A binder at this site had to cover exposed hydrophobic side chains on strands and helices while accommodating the acidic and basic groups around them. The target was the phosphatase-like domain-containing protein of the beta-lactamase hydrolase-like family from a Nitrospinota bacterium, and the starting design was a 92-residue minibinder. All structures and binding effects described here were computed, not measured.

Target sequence: MEYFELAENLVFGRQPGRKDMQTLADQGIRTLVNVRMADEEEPELPPDAEREAAHELGMNFVHIPVNAANISDELSGEIHQKLSEARKDGPVYVH

Starting binder: GGRPPNFVVAEAKDGYVFGLESEDREDLLDFVEDVVDEARRRGIEVRVELHRDEESYFAILRVKPEDFKAVLEIVREVGERWQAEYEAERRR

The two are predicted to dock like this:
Amino acid sequence: MEYFELAENLVFGRQPGRKDMQTLADQGIRTLVNVRMADEEEPELPPDAEREAAHELGMNFVHIPVNAANISDELSGEIHQKLSEARKDGPVYVH
Amino acid sequence: GGRPPNFVVAEAKDGYVFGLESEDREDLLDFVEDVVDEARRRGIEVRVELHRDEESYFAILRVKPEDFKAVLEIVREVGERWQAEYEAERRR
Repeated sequence: MEYFELAENLVFGRQPGRKDMQTLADQGIRTLVNVRMADEEEPELPPDAEREAAHELGMNFVHIPVNAANISDELSGEIHQKLSEARKDGPVYVH
Repeated sequence: GGRPPNFVVAEAKDGYVFGLESEDREDLLDFVEDVVDEARRRGIEVRVELHRDEESYFAILRVKPEDFKAVLEIVREVGERWQAEYEAERRR
């Protein structure tokens, strides 16, 4: 599965389906971070289903709904803190 | 424009990075242009990489540490304008 490096231990790419999540786990991804808004129409997997699938595959999961319209100093700080914590555990895939 | 792109921000080794994603190529490119044009008007350098994977389009924007707050504000202002215009068009 293709993804693009943002920073050390941090990559981003397309929204994964269940097969993609297995591939990400096999590639060594330790944490999935979903930043998509909770009201997104027609997701590959709803956030709750993604969380369960991640845990079944031995990955951590974090959901932080954000977009360019709702970003703030507070939300930016939360994203930074959670990404920093996850990046210490190993490679993080954000979508 | 259209719906604002999906968005992530993170600290990188030599500054900060913004990741933007959309399934609409023109929406992504137009949003990036709005951000970069405003940054340029303020004398701020933004390095841009563009990528594609299947039907998803990606932009990576990299800025110096001292420019982070300003660029974050620019992205938010552009995003708010896009969202307001998008919502207004849907009500017509």

Each candidate was built on the reference, the best design up to that point, and compared with it. Residues belong to the binder unless marked as the target's.

## Candidate 1: L20→F and E55→I

L20, in strand 2, only grazed target F12, and E55, in a loop, had no lasting contact with the target. With L20→F and E55→I introduced, predicted affinity rose, and this candidate became the reference.

F20 still only grazed target F12, but I55 lay against target R14, while the salt bridge from E54 to that arginine was lost. Covering the arginine's aliphatic stem may have helped, though the two substitutions were not separated.

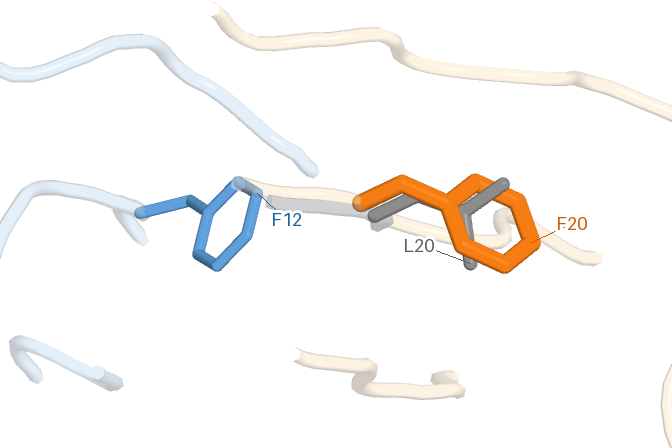
L20→F beside target F12, with the old side chain gray, the new one orange and target residues blue. Only one of the repeated predictions is pictured each time, with dashes for its possible hydrogen bonds; the text counts only contacts that most of the models share.

## Candidate 2: F7→L and E80→K

F7, in strand 1, rested on target V66, N67 and I71, and E80, in helix 2, on target A69. The computed effect of F7→L with E80→K on binding was about neutral, so the reference stayed.

L7 kept those contacts and added target A68, and K80 still met target A69. Position 7 apparently did not require an aromatic ring.

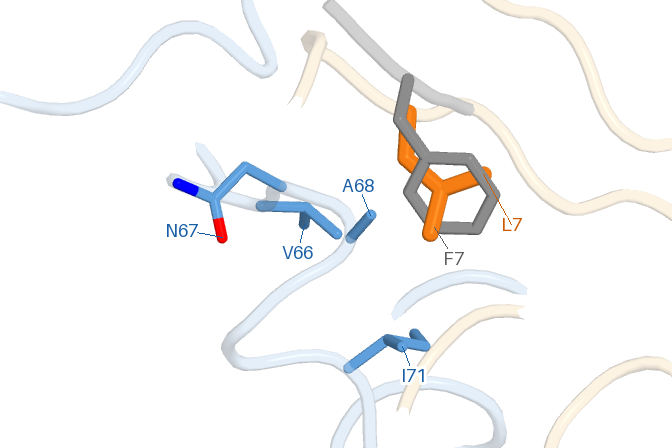
F7→L with target V66, N67, A68 and I71.

## Candidate 3: E11→D and L72→D

E11, in strand 1, had a backbone hydrogen bond to target R87, and L72, in helix 2, contacted target I71. Against the reference, the E11→D, L72→D variant was predicted to bind far worse.

D11 hydrogen-bonded to target H80 instead. D72 hydrogen-bonded to target S76 but sat close to target D73. Trading a hydrophobic contact for neighboring negative charges was a plausible cost, as was losing the bond to target R87.

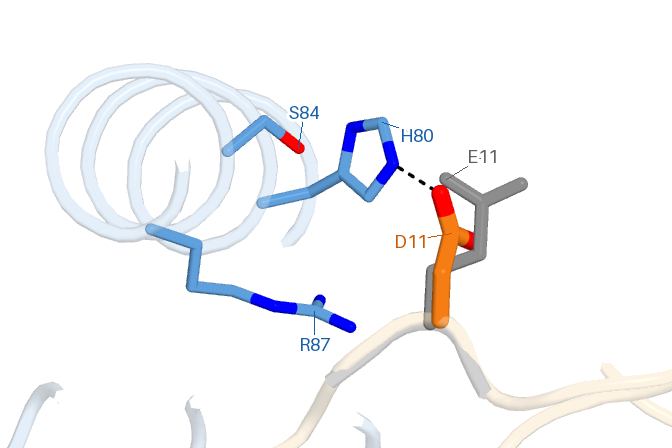
E11→D with target H80, S84 and R87.

## Candidate 4: Y16→V and F20→L

In strand 2, Y16 leaned on target H80 and F20 brushed target F12. Y16→V with F20→L gave what was likely a poorer binder than the reference in the model.

V16 had no persistent target contact, L20 remained marginal, and V9 lost target I79 and H80. Valine was probably too short to replace the ring, although undoing L20→F may also have mattered.

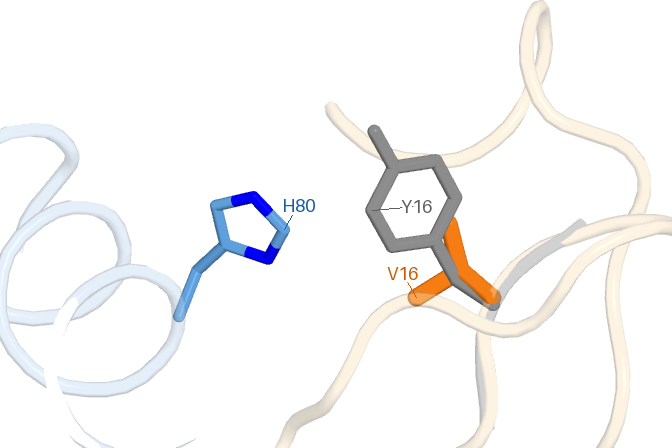
Y16→V beside target H80.

## Candidate 5: F58→R and E80→K

F58, in strand 4, lay across target F4, F12, G13 and R14, while E80 touched target A69. With F58→R and E80→K in place, modelled binding was much weaker than for the reference.

R58 reached the same residues and hydrogen-bonded to the backbone of target G13, and K80 still touched target A69. Since E80→K had been tolerated in candidate 2, the likelier cause was the positive charge of R58, set among aromatic rings and beside a target arginine.

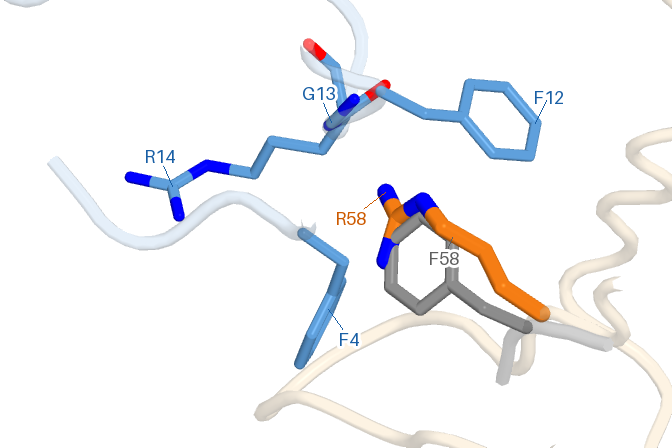
F58→R with target F4, F12, G13 and R14.

## Candidate 6: F7→Y and I55→S

F7 contacted target V66, N67 and I71, and I55 covered target R14. The F7→Y, I55→S variant was predicted to be a far weaker binder than the reference.

Y7 kept the ring's contacts and added a hydrogen bond to target S76, whereas S55 scarcely reached target R14. V9 and Y16 both lost target H80. Uncovering the arginine, or fitting a hydroxyl into a largely nonpolar spot, could have outweighed the new bond.

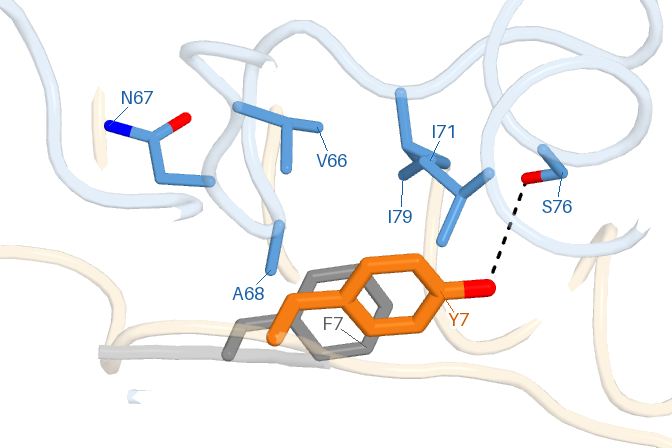
F7→Y with target V66, N67, A68, I71, S76 and I79.

## Candidate 7: E21→N and K69→M

E21, in strand 2, touched target F12 and formed a salt bridge with target R36. K69, in helix 2, formed one with target D73. With E21→N and K69→M introduced, computed affinity fell.

N21 hardly met target R36, and M69 lay against target D73 with no charge to offer. The bridge from K69 had also vanished in candidate 2 without a net penalty, which pointed more toward position 21.

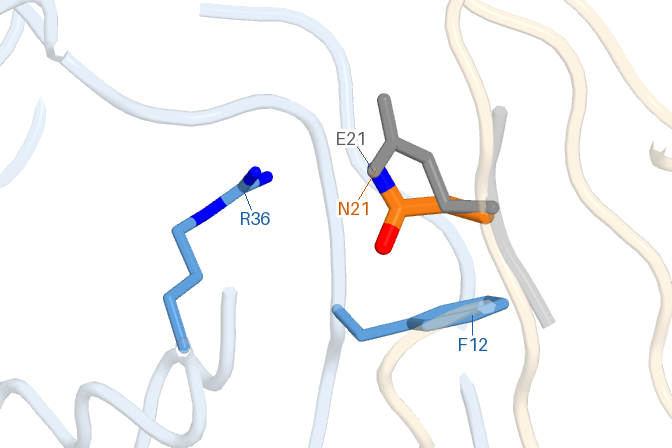
E21→N with target F12 and R36.

## Candidate 8: N6→D and E21→D

N6, in strand 1, rested against target R36, the salt-bridge partner of E21. The predicted effect of N6→D with E21→D on binding was negative.

Both aspartates paired with target R36, but D6 also came near target E40, and the shorter D21 lost target F12. Repulsion or lost packing may have outweighed the added charge pairing.

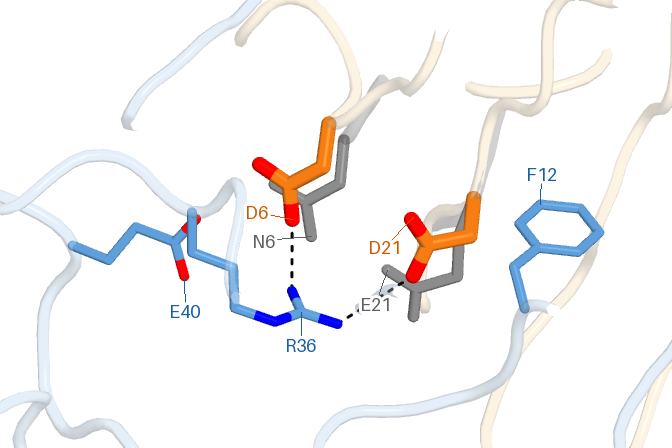
N6→D and E21→D with target F12, R36 and E40.

## Candidate 9: N6→A and F7→S

N6 touched target R36, and F7 spanned target V66, N67 and I71. Compared with the reference, the N6→A, F7→S variant was judged worse in computed binding.

A6 only skimmed target V66. S7 kept target N67 and hydrogen-bonded to the backbone of target A68, but lost target V66 and I71. Two smaller side chains probably left this surface underfilled.

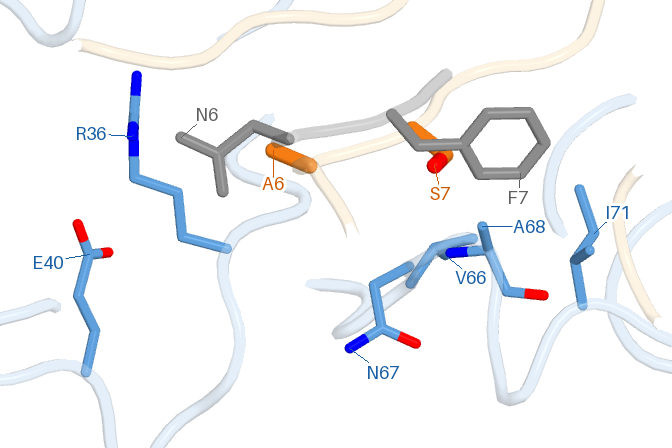
F7→S and N6→A with target R36, E40, V66, N67, A68 and I71.

## Candidate 10: V9→I and V75→I

V9, in strand 1, contacted target I79 and H80, and V75, in helix 2, contacted target A68. V9→I with V75→I gave a binder predicted to be roughly on par with the reference, which was retained.

I9 shifted to target I71 and S76, I75 stayed on target A68, and Y16 lost target H80. The extra bulk seemed to exchange contacts without improving the fit.

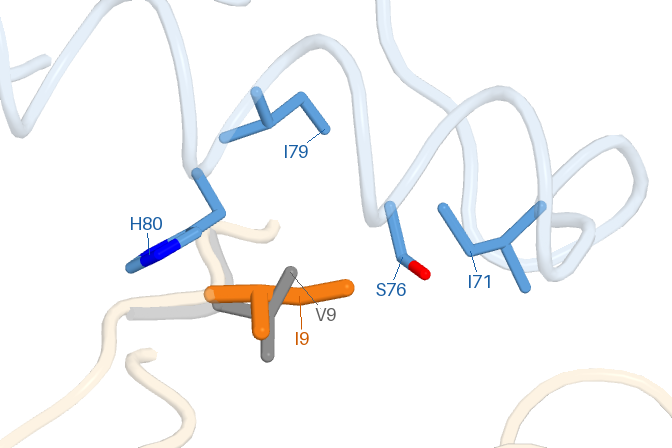
V9→I with target I71, S76, I79 and H80.

## Candidate 11: L72→I and E80→K

L72 sat against target I71 and E80 against target A69. With L72→I and E80→K in place, expected binding was about the same as for the reference, and neither was carried forward.

Both new residues kept the old partners. Unlike aspartate in candidate 3, isoleucine preserved the hydrophobic character of position 72, which probably explained the tolerance.

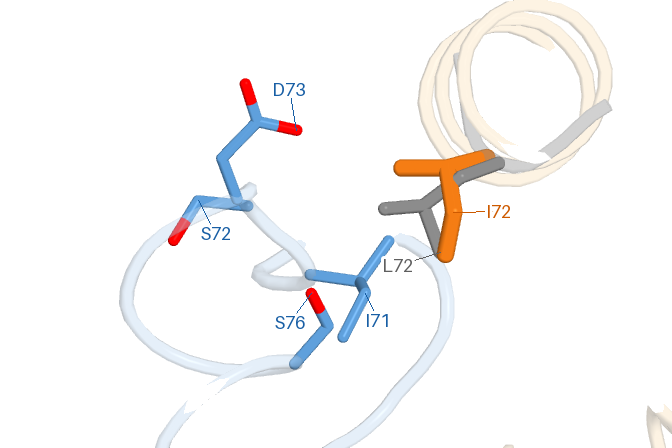
L72→I with target I71, S72, D73 and S76.

## Candidate 12: E54→D and F58→R

The loop residue E54 had no consistent target contact, while F58 covered target F4, F12, G13 and R14. The E54→D, F58→R variant was a much weaker binder than the reference in the prediction.

D54 gained a salt bridge with target R14 as D53 lost its own, and R58 retained only target F12 and G13. A second large drop involving F58→R, with a different partner, strengthened the inference that arginine suited this aromatic patch poorly.

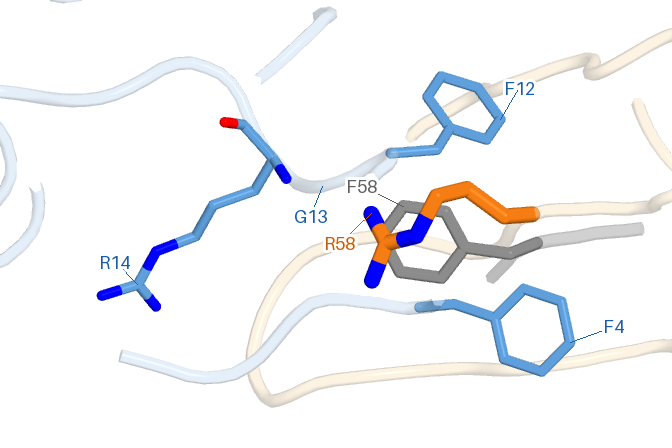
F58→R with target F4, F12, G13 and R14.

## Candidate 13: R62→E and V75→L

R62, in strand 4, hydrogen-bonded to the backbone of target E5 and L6, and V75 touched target A68. With R62→E and V75→L introduced, modelled affinity fell sharply.

E62 made no stable target contact, and L75 was nearly clear of target A68. Glutamate cannot replace arginine as a donor to backbone carbonyls, a likely cost, though leucine's different branching may have contributed.

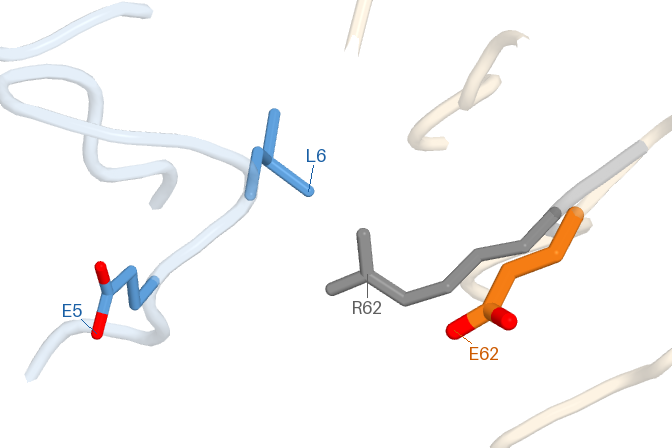
R62→E with target E5 and L6.

## Candidate 14: V8→I and H51→K

V8, in strand 1, contacted target F12 and V94, and H51, in strand 3, contacted target F4. The computed effect of V8→I with H51→K on binding was positive, and this candidate became the reference.

I8 additionally reached target L83, while K51 stayed on target F4. R76 gained contacts with target A69 and N70, including a hydrogen bond to the former's backbone. Isoleucine's extra carbon may have filled the hydrophobic site better, but the gain belonged to the pair.

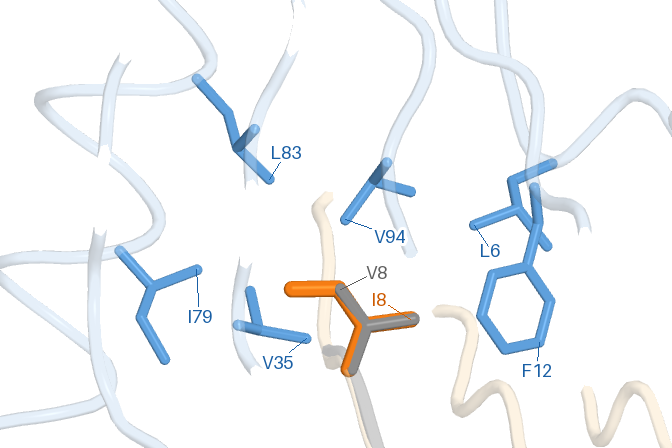
V8→I with target L6, F12, V35, I79, L83 and V94.

## Candidate 15: E11→M and R90→H

E11 touched target H80 and had its backbone hydrogen bond to target R87. R90, in helix 2, formed a salt bridge with target E41. Against the new reference, the E11→M, R90→H variant was predicted to bind far worse.

M11 preserved the contacts of E11, but H90 no longer engaged the target. The broken salt bridge could have been responsible, as could removing a negative charge near target R87.

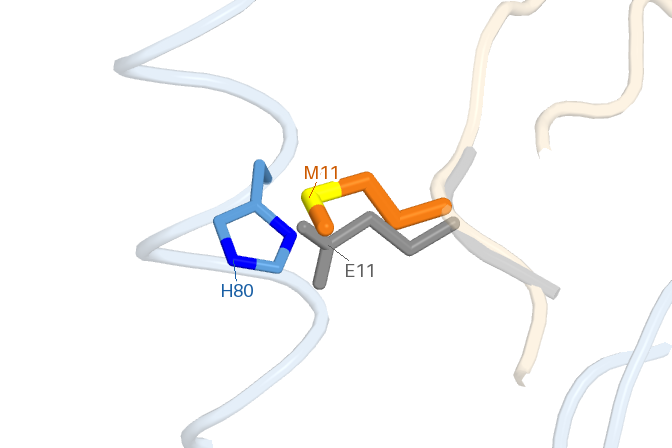
E11→M beside target H80.

## Candidate 16: R62→Q and F68→W

R62 bonded to the backbone of target E5 and L6, while F68, in helix 2, lightly brushed target S76 and H80. R62→Q with F68→W gave a binder computed to be poorer than the reference.

Q62 lost hold of the target, and W68 only grazed target S76. Glutamine can donate hydrogen bonds, so this result and candidate 13 suggested that arginine's reach or charge mattered too.

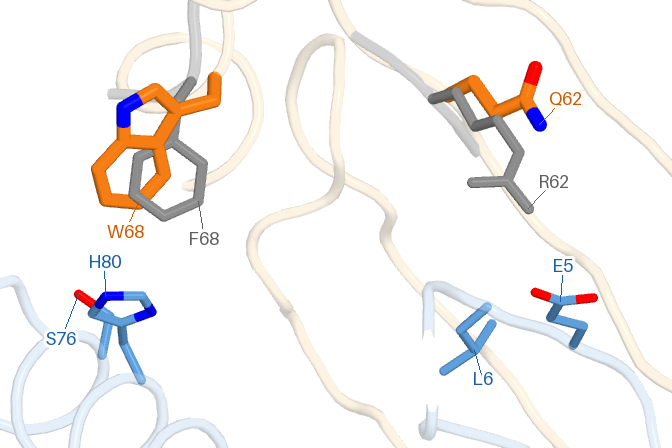
R62→Q and F68→W with target E5, L6, S76 and H80.

## Candidate 17: E21→D and Q83→E

E21 touched target F12 and paired with target R36, and Q83, in helix 2, met target A69. With E21→D and Q83→E in place, predicted binding was weaker than for the reference.

E83 kept its contact. As in candidate 8, D21 kept the salt bridge but lost target F12, suggesting that glutamate's length counted as well as its charge.

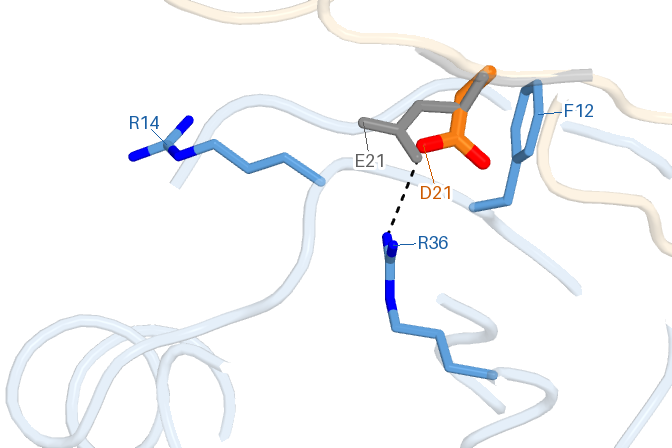
E21→D with target F12, R14 and R36.

## Candidate 18: E21→Y and D53→Q

E21 formed a salt bridge with target R36, and the loop residue D53 formed one with target R14. The E21→Y, D53→Q variant was modelled as a far weaker binder than the reference.

Y21 touched target F12 and hydrogen-bonded to target R36. Q53 contacted target F4 and R14 and bonded to the backbone of target E2 and R14, while I55 lost target R14. Neutral contacts apparently could not replace the charge pairs.

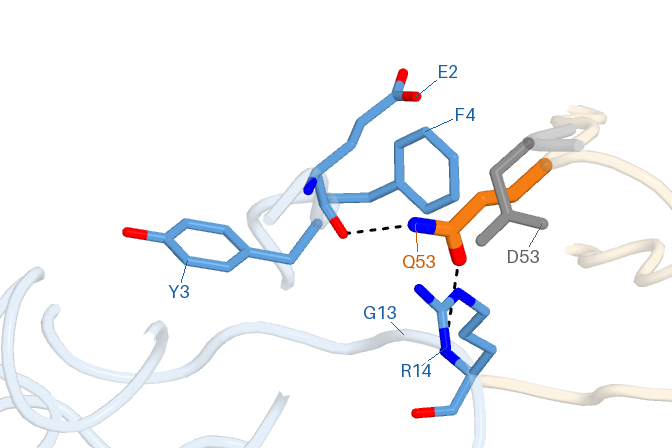
D53→Q with target E2, Y3, F4, G13 and R14.

## Candidate 19: E11→Y and K51→G

E11 contacted target H80 and, through its backbone, target R87. K51 lay against target F4. With E11→Y and K51→G introduced, predicted affinity dropped steeply.

Y11 kept the contacts of E11, whereas G51 had almost none with target F4. Glycine probably exposed that ring and may have destabilized strand 3. Every candidate replacing E11 had fared much worse, though always with a second substitution, and the contacts alone did not explain that pattern.

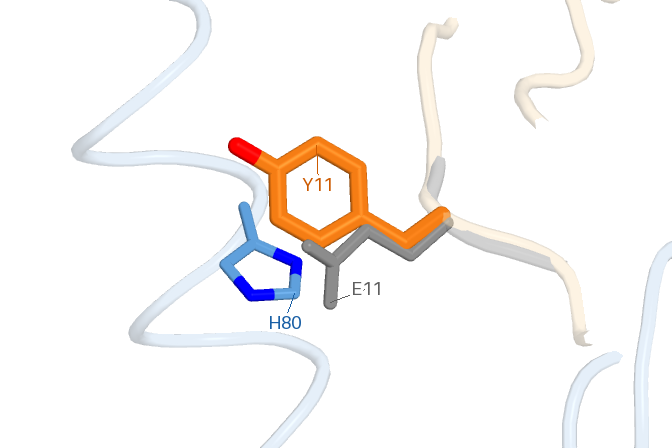
E11→Y beside target H80.

## The resulting design

The best design was candidate 14, carrying V8→I, L20→F, H51→K and E55→I. It was predicted to bind far better than the starting design, and its interface was modelled with confidence.

Final binder: GGRPPNFIVAEAKDGYVFGFESEDREDLLDFVEDVVDEARRRGIEVRVELKRDEISYFAILRVKPEDFKAVLEIVREVGERWQAEYEAERRR

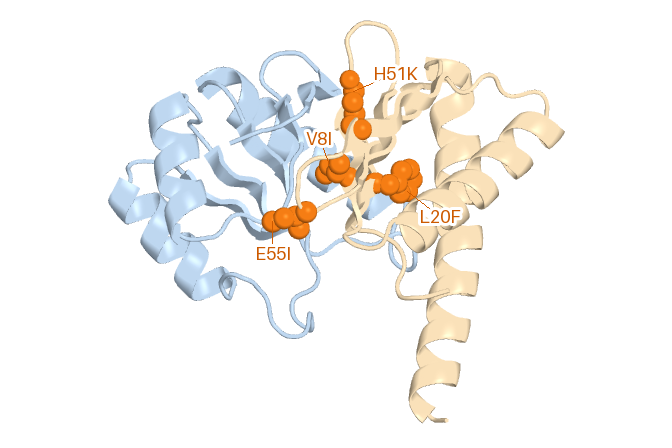
The final complex, with the target pale blue, the binder pale orange and side chains that differ from the start as orange spheres.

## What the predictions favored

Because substitutions came in pairs, these preferences were inferences. The predictions favored hydrophobic cover at the center: F58 across target F4 and F12, I8 against target F12, L83 and V94, phenylalanine or leucine at position 7, and leucine or isoleucine at position 72 against target I71. Valine and isoleucine both served at positions 9 and 75. Y16 on target H80, I55 on target R14 and the stem of K51 on target F4 extended that cover.

Around it, they favored charged side chains with the right reach: E21 to target R36, D53 to target R14, R90 to target E41, R62 to the backbone of target E5 and L6, and E11 near target H80 and R87. Position 80 accepted either charge.

The predictions argued against arginine at position 58, new acids beside target D73 or E40, and shrinking side chains that covered the target. Extra hydrogen bonds did not make up for lost packing or lost salt bridges.